# Tuning a helical minibinder against a Rhizoctonia solani DRBM protein

A tryptophan in a loop near the C-terminus is the landmark of this site on the DRBM domain-containing protein from Rhizoctonia solani. Nearby loops add more hydrophobic side chains, along with an aspartate and an arginine. The binder is a 73-residue minibinder that presents two helices to this surface.

Target sequence: MSHWELKPKGTQTWVECLNEWSDKVGARINWECSLTQSSSQAWRATPIIDGATMSRFTGEGTSKDAAKNAAAFALNKAHVLWRRN

Starting binder sequence: MAPGEEEIRELEEMKRELYEIFRILLQRYIRLYNRPGASEEEKDRIRRRFLRKARRIDVKVDFLERRMRRLRQ

In silico complex, binder last:
Amino acid sequence: MSHWELKPKGTQTWVECLNEWSDKVGARINWECSLTQSSSQAWRATPIIDGATMSRFTGEGTSKDAAKNAAAFALNKAHVLWRRN
Amino acid sequence: MAPGEEEIRELEEMKRELYEIFRILLQRYIRLYNRPGASEEEKDRIRRRFLRKARRIDVKVDFLERRMRRLRQ
């Protein structure tokens, strides 16, 4: 079983790599973001892939972008992305 | 030898297998959800079916992670 591995290059972010994957495989990614009461990790971001909410891969961070990058990292670490071939 | 290390390794393997299943289900979902001619009703049914299966996997992964945390204390 082959999986897609996100490999950020240079200053590329995890979200940018995830967007490249989604373009290659024809998936559409949206985000559900919310503010939490956590003092140091105030934002949560949950990826939505073609309308399916991926609650297990919710990321947290000090900003929306940081939370999204944490979620993209979690998706990659779990090996749940696939290759088109 | 560290107590519980073999069981932790086995639990990690089970988690990897569950995520492999999740990847296969997600790939299948995307293919079906985006197929030409699918009605909105059919897309909704496909999404609900996938999310139900994904939730079952989530429950199993949560159990494995809780057990591993207890063994690592």

No measurement stands behind anything here; structures and outcomes alike are computed.

In the starting model, binder helix 1 runs past the target's Phe57, Val80, Met54 and Trp82 and on to Asp50. Helix 2 meets target Ala52 and brings acidic side chains to target Arg56. Each mutant is built from and compared with the working design, the best sequence so far.

## 1. Arg56→Lys

Predicted binding verdict for Arg56→Lys in the binder: steady. This helix 2 residue, which merely shares a number with the target's Arg56, makes no lasting contact with the target as either arginine or lysine. The swap conserves charge away from the interface, which probably explains the result. The working design is unchanged.

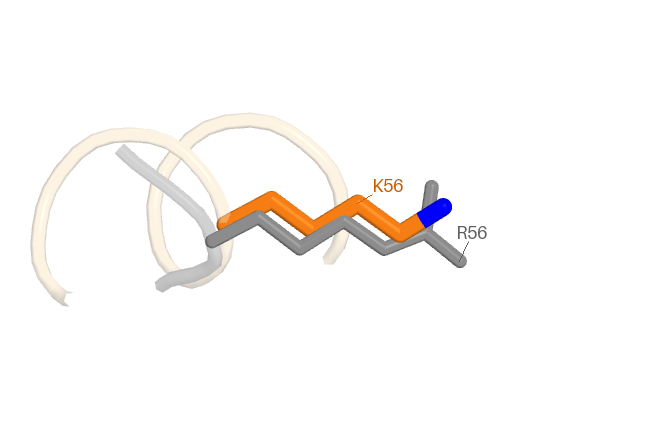
Binder Arg56→Lys, with the old side chain in gray and the new in orange; target residues, blue in close-ups, are too distant to appear here. Dashes in these pictures mark polar contacts in a single prediction; some don't hold up in repeat predictions, and the text doesn't count them.

## 2. Met14→Gln, Asn34→Arg and Val61→Leu

The thing to know about Met14→Gln, Asn34→Arg and Val61→Leu is that together they strengthen the predicted interaction. On helix 1, Asn34 offers a hydrogen bond to target Asp50. The longer, positive Arg34 makes a salt bridge with it instead, rests against target Gly26 and Ala27, and hydrogen-bonds to the Gly26 backbone, although it also nears the like charge of target Arg28.

Binder position 14 stays off the interface, and Leu61 lies against target Arg56 as the valine does. Arg34 shows the clearest change in contacts, but its effect is not isolated. All three mutations enter the working design.

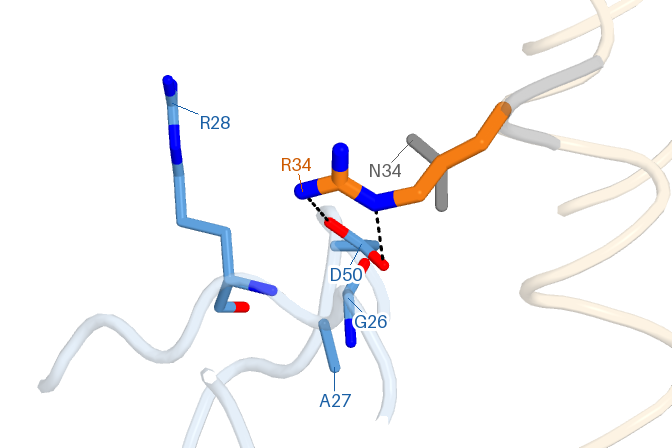
Binder Asn34→Arg with target Gly26, Ala27, Arg28 and Asp50.

## 3. Phe50→Ile

Should Phe50→Ile be adopted, the target is expected to be held far more weakly. The binder's Phe50 extends from helix 2 to target Ala52 and Met54. With isoleucine, the complex cannot be modelled reliably, so there are no new contacts to read. A shorter, branched side chain plausibly fails to fill the space the ring occupies. Phe50 stays.

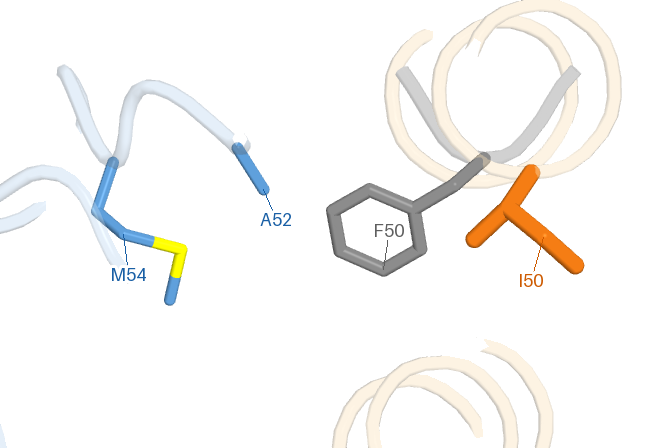
Binder Phe50→Ile with target Ala52 and Met54.

## 4. Tyr33→Arg

The computed binding outcome for Tyr33→Arg, set against the working design, is a gain. Tyr33, on helix 1, simply leans on target Asp50. Arg33 keeps that contact and adds a hydrogen bond to the Asp50 backbone, while neighbouring binder Arg34 gives up its close packing there but retains its salt bridge. The new bond, and more positive charge beside an acidic residue, probably account for the gain. Arg33 is carried forward.

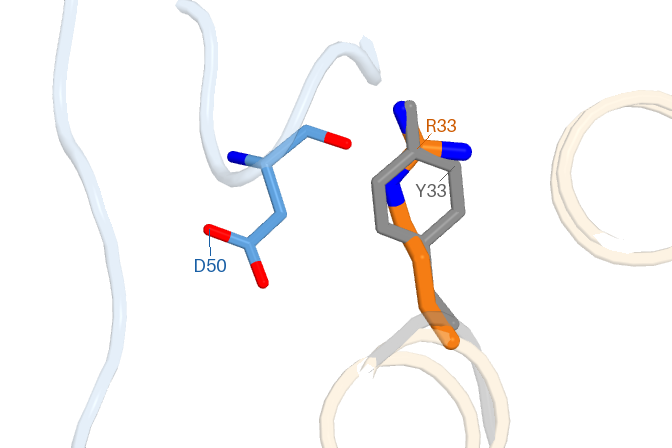
Binder Tyr33→Arg beside target Asp50.

## 5. Gln27→Leu

For Gln27→Leu, the verdict on modelled binding is: worsened. Both side chains lie against target Trp82 from helix 1, and leucine also reaches target Met1. Elsewhere, binder Tyr19 trades its packing against target Arg56 and Val80 for a hydrogen bond to that arginine, and binder Arg23 loses target Leu81. The added hydrophobic contact may draw the helix out of a better seat. Gln27 is retained.

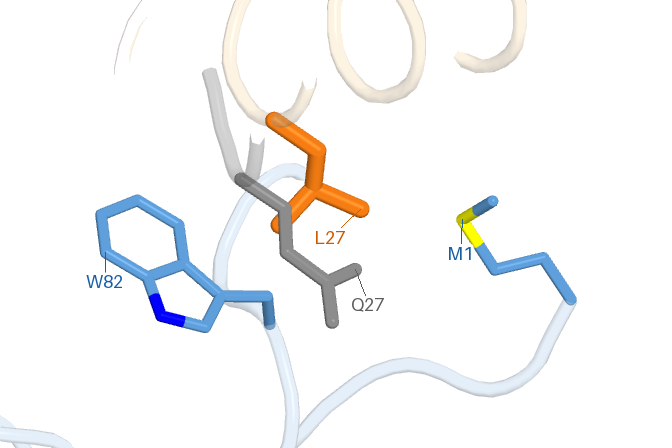
Binder Gln27→Leu with target Met1 and Trp82.

## 6. Ile30→Val

The point to note about Ile30→Val is that it is predicted to strengthen the interaction. Valine, one carbon smaller, keeps this helix 1 position against target Asp50 and Trp82 and also meets target Ala27. On helix 2, Arg47 and Leu51 lose their close contact with target Ala52. The smaller side chain may let helix 1 settle more snugly, at a tolerable cost to helix 2. Val30 joins the working design.

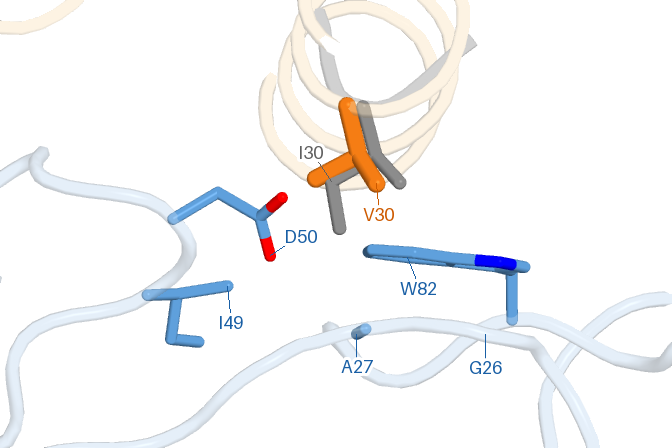
Binder Ile30→Val among target Gly26, Ala27, Ile49, Asp50 and Trp82.

## 7. Arg23→Gly, Arg31→Gln and Leu61→Gln

With Arg23→Gly, Arg31→Gln and Leu61→Gln in place, the target is predicted to be held more weakly. Arg23 on helix 1 stretches across target His3, Val80, Leu81 and Trp82 and hydrogen-bonds to the backbone of target His79. Glycine only grazes Val80 and Trp82, and it is also a poor helix former.

Binder position 31 has no stable contact either way, Gln61 still meets target Arg56, and binder Lys15 now sits near that same positive residue. Losing Arg23 is a likely cause, though the mutations are not separated. None is kept.

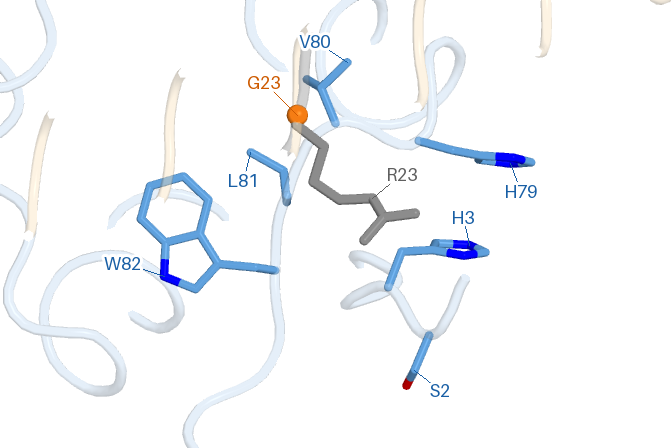
Binder Arg23→Gly with target Ser2, His3 and His79 through Trp82.

## 8. Leu26→Val

Relative to the working design, the predicted binding outcome for Leu26→Val is a large loss. Leu26, in the middle of helix 1's binding face, nestles among target Ile49, Met54 and Trp82. The valine mutant yields no trustworthy bound arrangement. Valine is presumably too short to reach into this hydrophobic cluster, so Leu26 remains.

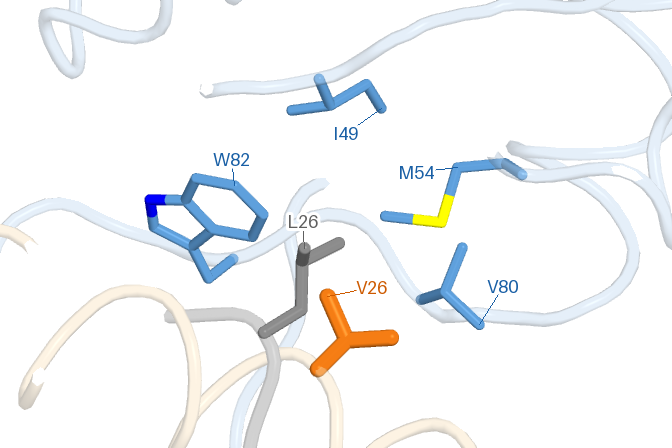
Binder Leu26→Val with target Ile49, Met54, Val80 and Trp82.

## 9. Tyr29→Ser

Computed binding verdict for Tyr29→Ser: much worsened. Tyr29 on helix 1 lays its ring against target Asp50 and Ala52 and hydrogen-bonds to the Asp50 backbone. Serine makes no persistent contact, its hydroxyl apparently too close to the helix to span the gap. Binder Leu26 also loses target Ile49, and binder Val30 loses target Ala27. The mutant is dropped.

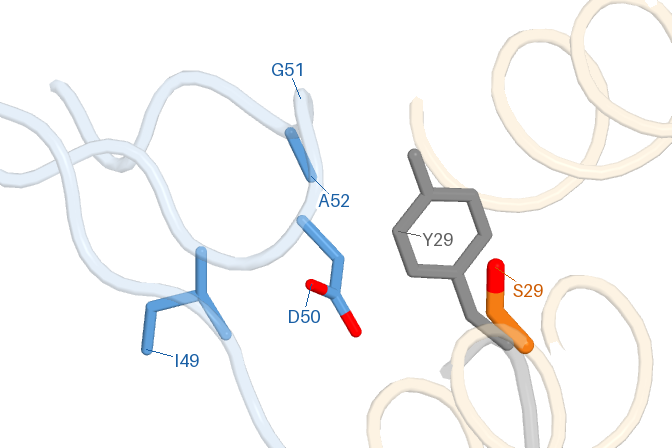
Binder Tyr29→Ser with target Ile49, Asp50, Gly51 and Ala52.

## 10. Tyr29→Trp

What matters about Tyr29→Trp is that it greatly weakens the modelled interaction. Tryptophan still touches target Ala52 but loses both the packing and the hydrogen bond at target Asp50, and binder Leu26 again parts from target Ile49. Taken with the serine result, this suggests that the position needs tyrosine's particular geometry, a hydroxyl at the far end of a ring. Tyr29 stays.

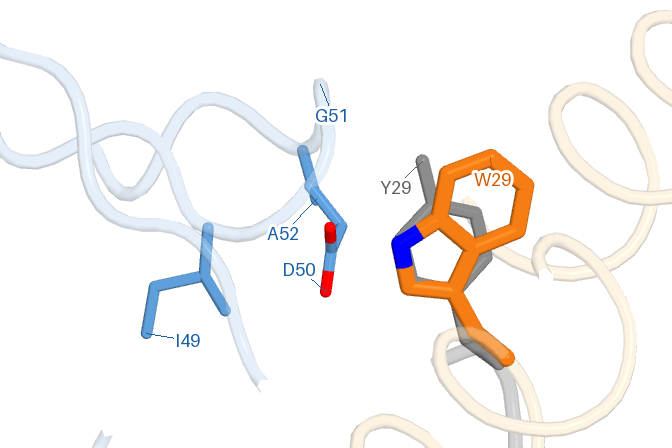
Binder Tyr29→Trp beside target Ile49 through Ala52.

## 11. Gln27→Phe, Tyr29→Ser and Asp58→Glu

Should Gln27→Phe, Tyr29→Ser and Asp58→Glu be adopted, the expected hold on the target is far weaker. Phe27 touches target Met1 and Trp82, as leucine does. Ser29 is again disengaged, with the same accompanying losses at target Ile49 and Ala27. On helix 2, Glu58 rests against target Arg56 without the salt bridge and backbone hydrogen bond of Asp58.

Tyr29→Ser causes a large predicted loss on its own, so the cost of the other two cannot be judged. The working design stands.

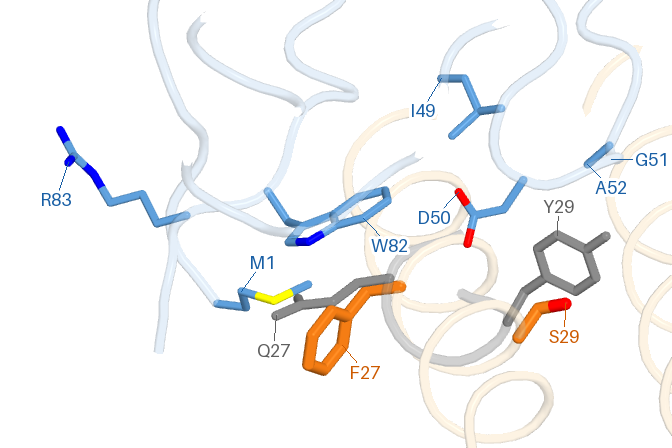
Binder Gln27→Phe and Tyr29→Ser with target Met1, Ile49 through Ala52, Trp82 and Arg83.

## 12. Arg31→His

The predicted binding outcome for Arg31→His, compared with the working design, is a wash. Although it follows Val30 on helix 1, position 31 does not consistently engage the target with either side chain, so there seems little to gain or lose. Arg31 is left in place.

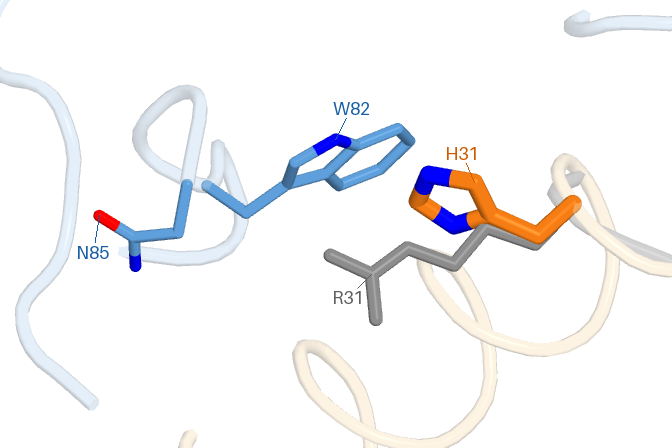
Binder Arg31→His with target Trp82 and Asn85.

## 13. Arg23→Met, Gln27→Ile and Asp62→Glu

The verdict on Arg23→Met, Gln27→Ile and Asp62→Glu is sharply worsened predicted binding. Of the arginine's broad footprint, Met23 keeps only target Val80, and its side chain cannot donate the hydrogen bond to target His79. Ile27 leaves target Trp82 and just brushes target Met1. On helix 2, Glu62 loses the salt bridge to target Arg56 despite carrying the same charge as aspartate.

Binder Val30 also slips from target Ala27. With contacts lost on both helices, no one mutation can be blamed, and all are discarded.

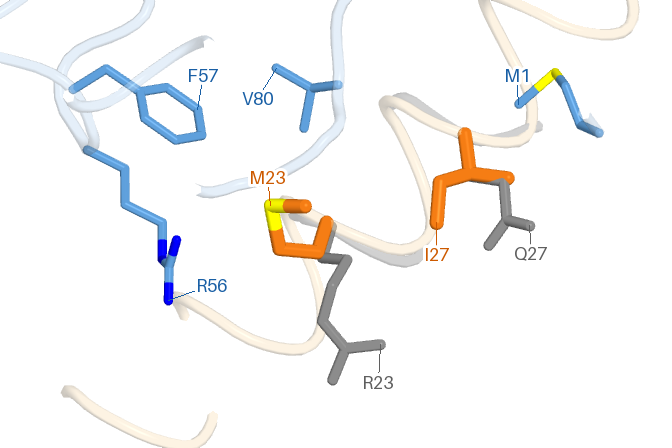
Binder Arg23→Met and Gln27→Ile, with the old binder laid onto the new pose, beside target Met1, Arg56, Phe57 and Val80.

## 14. Gln27→Ser

The thing to know about Gln27→Ser is that it leaves the predicted interaction about where it is. Serine still contacts target Trp82, and nothing shifts elsewhere. Glutamine's length thus appears dispensable. Beside the leucine result, this hints that polarity matters more than size here. The working design keeps Gln27.

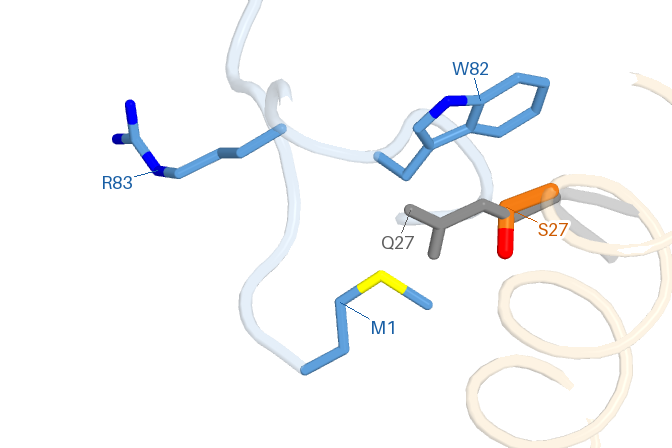
Binder Gln27→Ser with target Met1, Trp82 and Arg83.

## 15. Asp58→Trp

If Asp58→Trp is adopted, the target is predicted to be held much more weakly. Asp58 ties helix 2 to target Arg56 through a salt bridge and a backbone hydrogen bond, whereas the mutant cannot be placed on the target with any certainty. Tryptophan removes the charge and adds considerable bulk, and either could be responsible. Asp58 is retained.

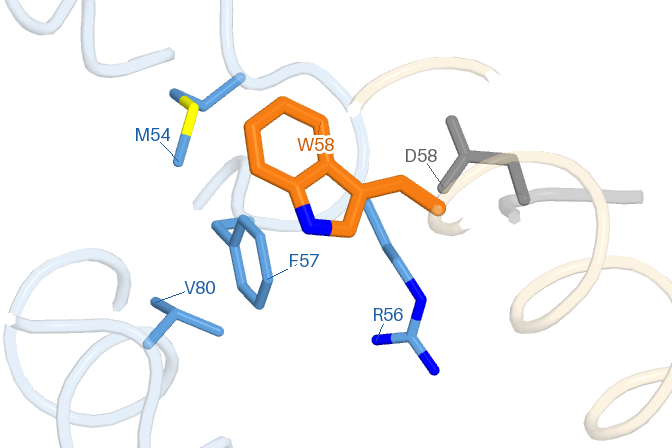
Binder Asp58→Trp with target Met54, Arg56, Phe57 and Val80.

## 16. Arg23→Trp

Against the working design, Arg23→Trp comes out as a large loss in computed binding. The indole contacts target Met1, Ser2, His3 and Val80, and hydrogen-bonds to the target backbone at Leu81 in place of His79. Binder Glu20 gains a hydrogen bond to target His3.

However, the arginine's packing against Leu81 and Trp82 is gone, and binder Tyr19, Leu26 and Val30 lose target Val80, Ile49 and Ala27, respectively. New contacts at the target's N-terminus seem a poor exchange for a close fit along helix 1. Arg23 stays.

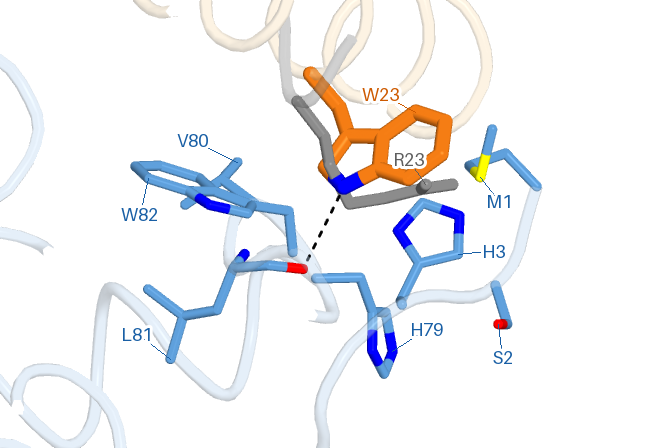
Binder Arg23→Trp with target Met1 through His3 and His79 through Trp82.

## 17. Tyr19→Phe, Arg33→Lys and Arg47→Lys

Modelled binding verdict for Tyr19→Phe, Arg33→Lys and Arg47→Lys: steady. On helix 1, Phe19 covers target Arg56, Phe57, Ala78 and Val80 just as tyrosine does, and Lys33 preserves the packing and backbone hydrogen bond at target Asp50. On helix 2, Arg47 only skims target Gly51 and Ala52, while Lys47 hydrogen-bonds to the Gly51 backbone.

Each swap conserves a ring or a charge, which probably explains the result, although small effects could cancel. The mutations are not carried forward.

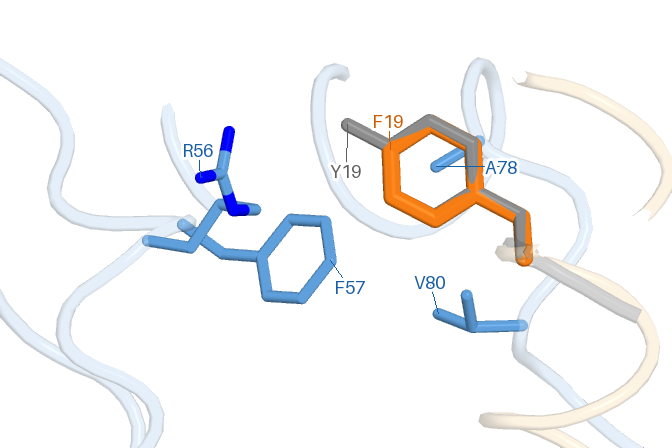
Binder Tyr19→Phe with target Arg56, Phe57, Ala78 and Val80.

## 18. Phe22→Lys, Arg23→Ala and Asp62→Pro

The upshot of Phe22→Lys, Arg23→Ala and Asp62→Pro is a greatly weakened predicted interaction. No dependable model of the complex emerges, so only the old contacts offer clues. Lysine puts a charge where Phe22 of helix 1 meets the hydrophobic target residues Met54, Phe57 and Val80. Alanine lacks the reach of Arg23, and proline removes a salt bridge to target Arg56 and may distort helix 2. Any of these could contribute, and none is kept.

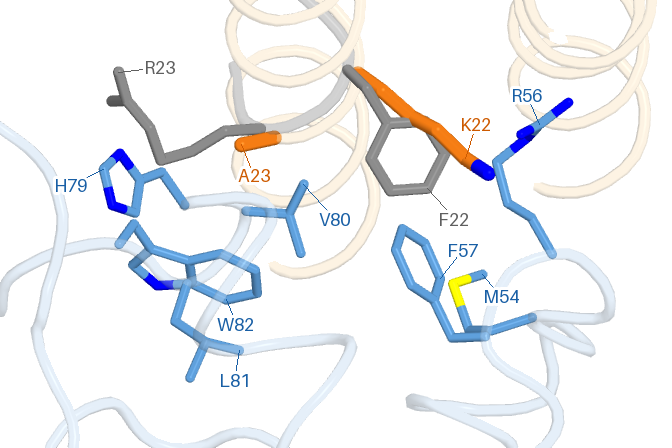
Binder Arg23→Ala and Phe22→Lys, with the mutant laid onto the earlier design's pose, beside target Met54, Arg56, Phe57 and His79 through Trp82.

## The final design

The best design overall is mutant 6, which carries Met14→Gln, Ile30→Val, Tyr33→Arg, Asn34→Arg and Val61→Leu. It is predicted to bind far better than the starting design, and its interface is modelled with confidence.

Final binder sequence: MAPGEEEIRELEEQKRELYEIFRILLQRYVRLRRRPGASEEEKDRIRRRFLRKARRIDVKLDFLERRMRRLRQ

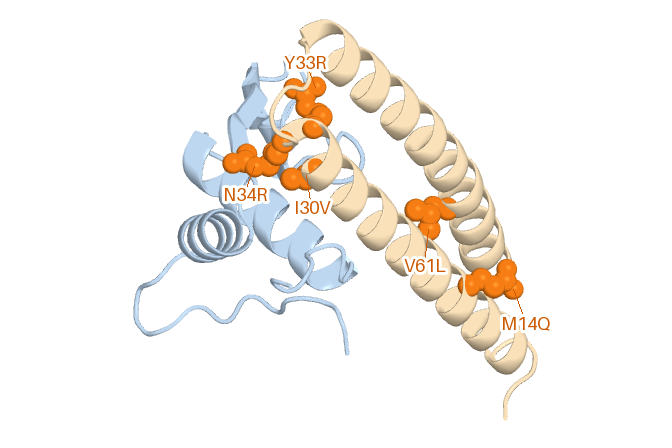
The whole final complex, with the target in pale blue, the binder in pale orange and the side chains that differ from the start as orange spheres.

## What this target wants from a binder

The predictions favor a helix with a closely fitted hydrophobic face. An aromatic ring at binder position 19, Phe22 and Leu26 together cover target Ile49, Met54, Phe57, Val80 and Trp82, with binder Phe50 alongside at target Ala52. Size preferences are local: valine is favored over isoleucine at position 30, but strongly disfavored in place of Leu26.

Around that core, the models favor side chains that reach the target's loop backbone, notably Arg23 to His79 and Tyr29 to Asp50. They also favor complementary charge at each end, with long basic residues at binder positions 33 and 34 beside target Asp50, and acidic Asp58, Asp62 and Glu65 around target Arg56. Glutamate at 58 or 62, tested only alongside other mutations, does not reproduce the aspartate's salt bridge. Position 27 does best with a polar residue, while binder positions 31 and 56 tolerate the single swaps tried.

The predictions argue against shortening Leu26 or Phe50, replacing Tyr29, and putting tryptophan at 23 or 58. They also discourage hydrophobic side chains that reach toward the target's N-terminus at the expense of the central fit.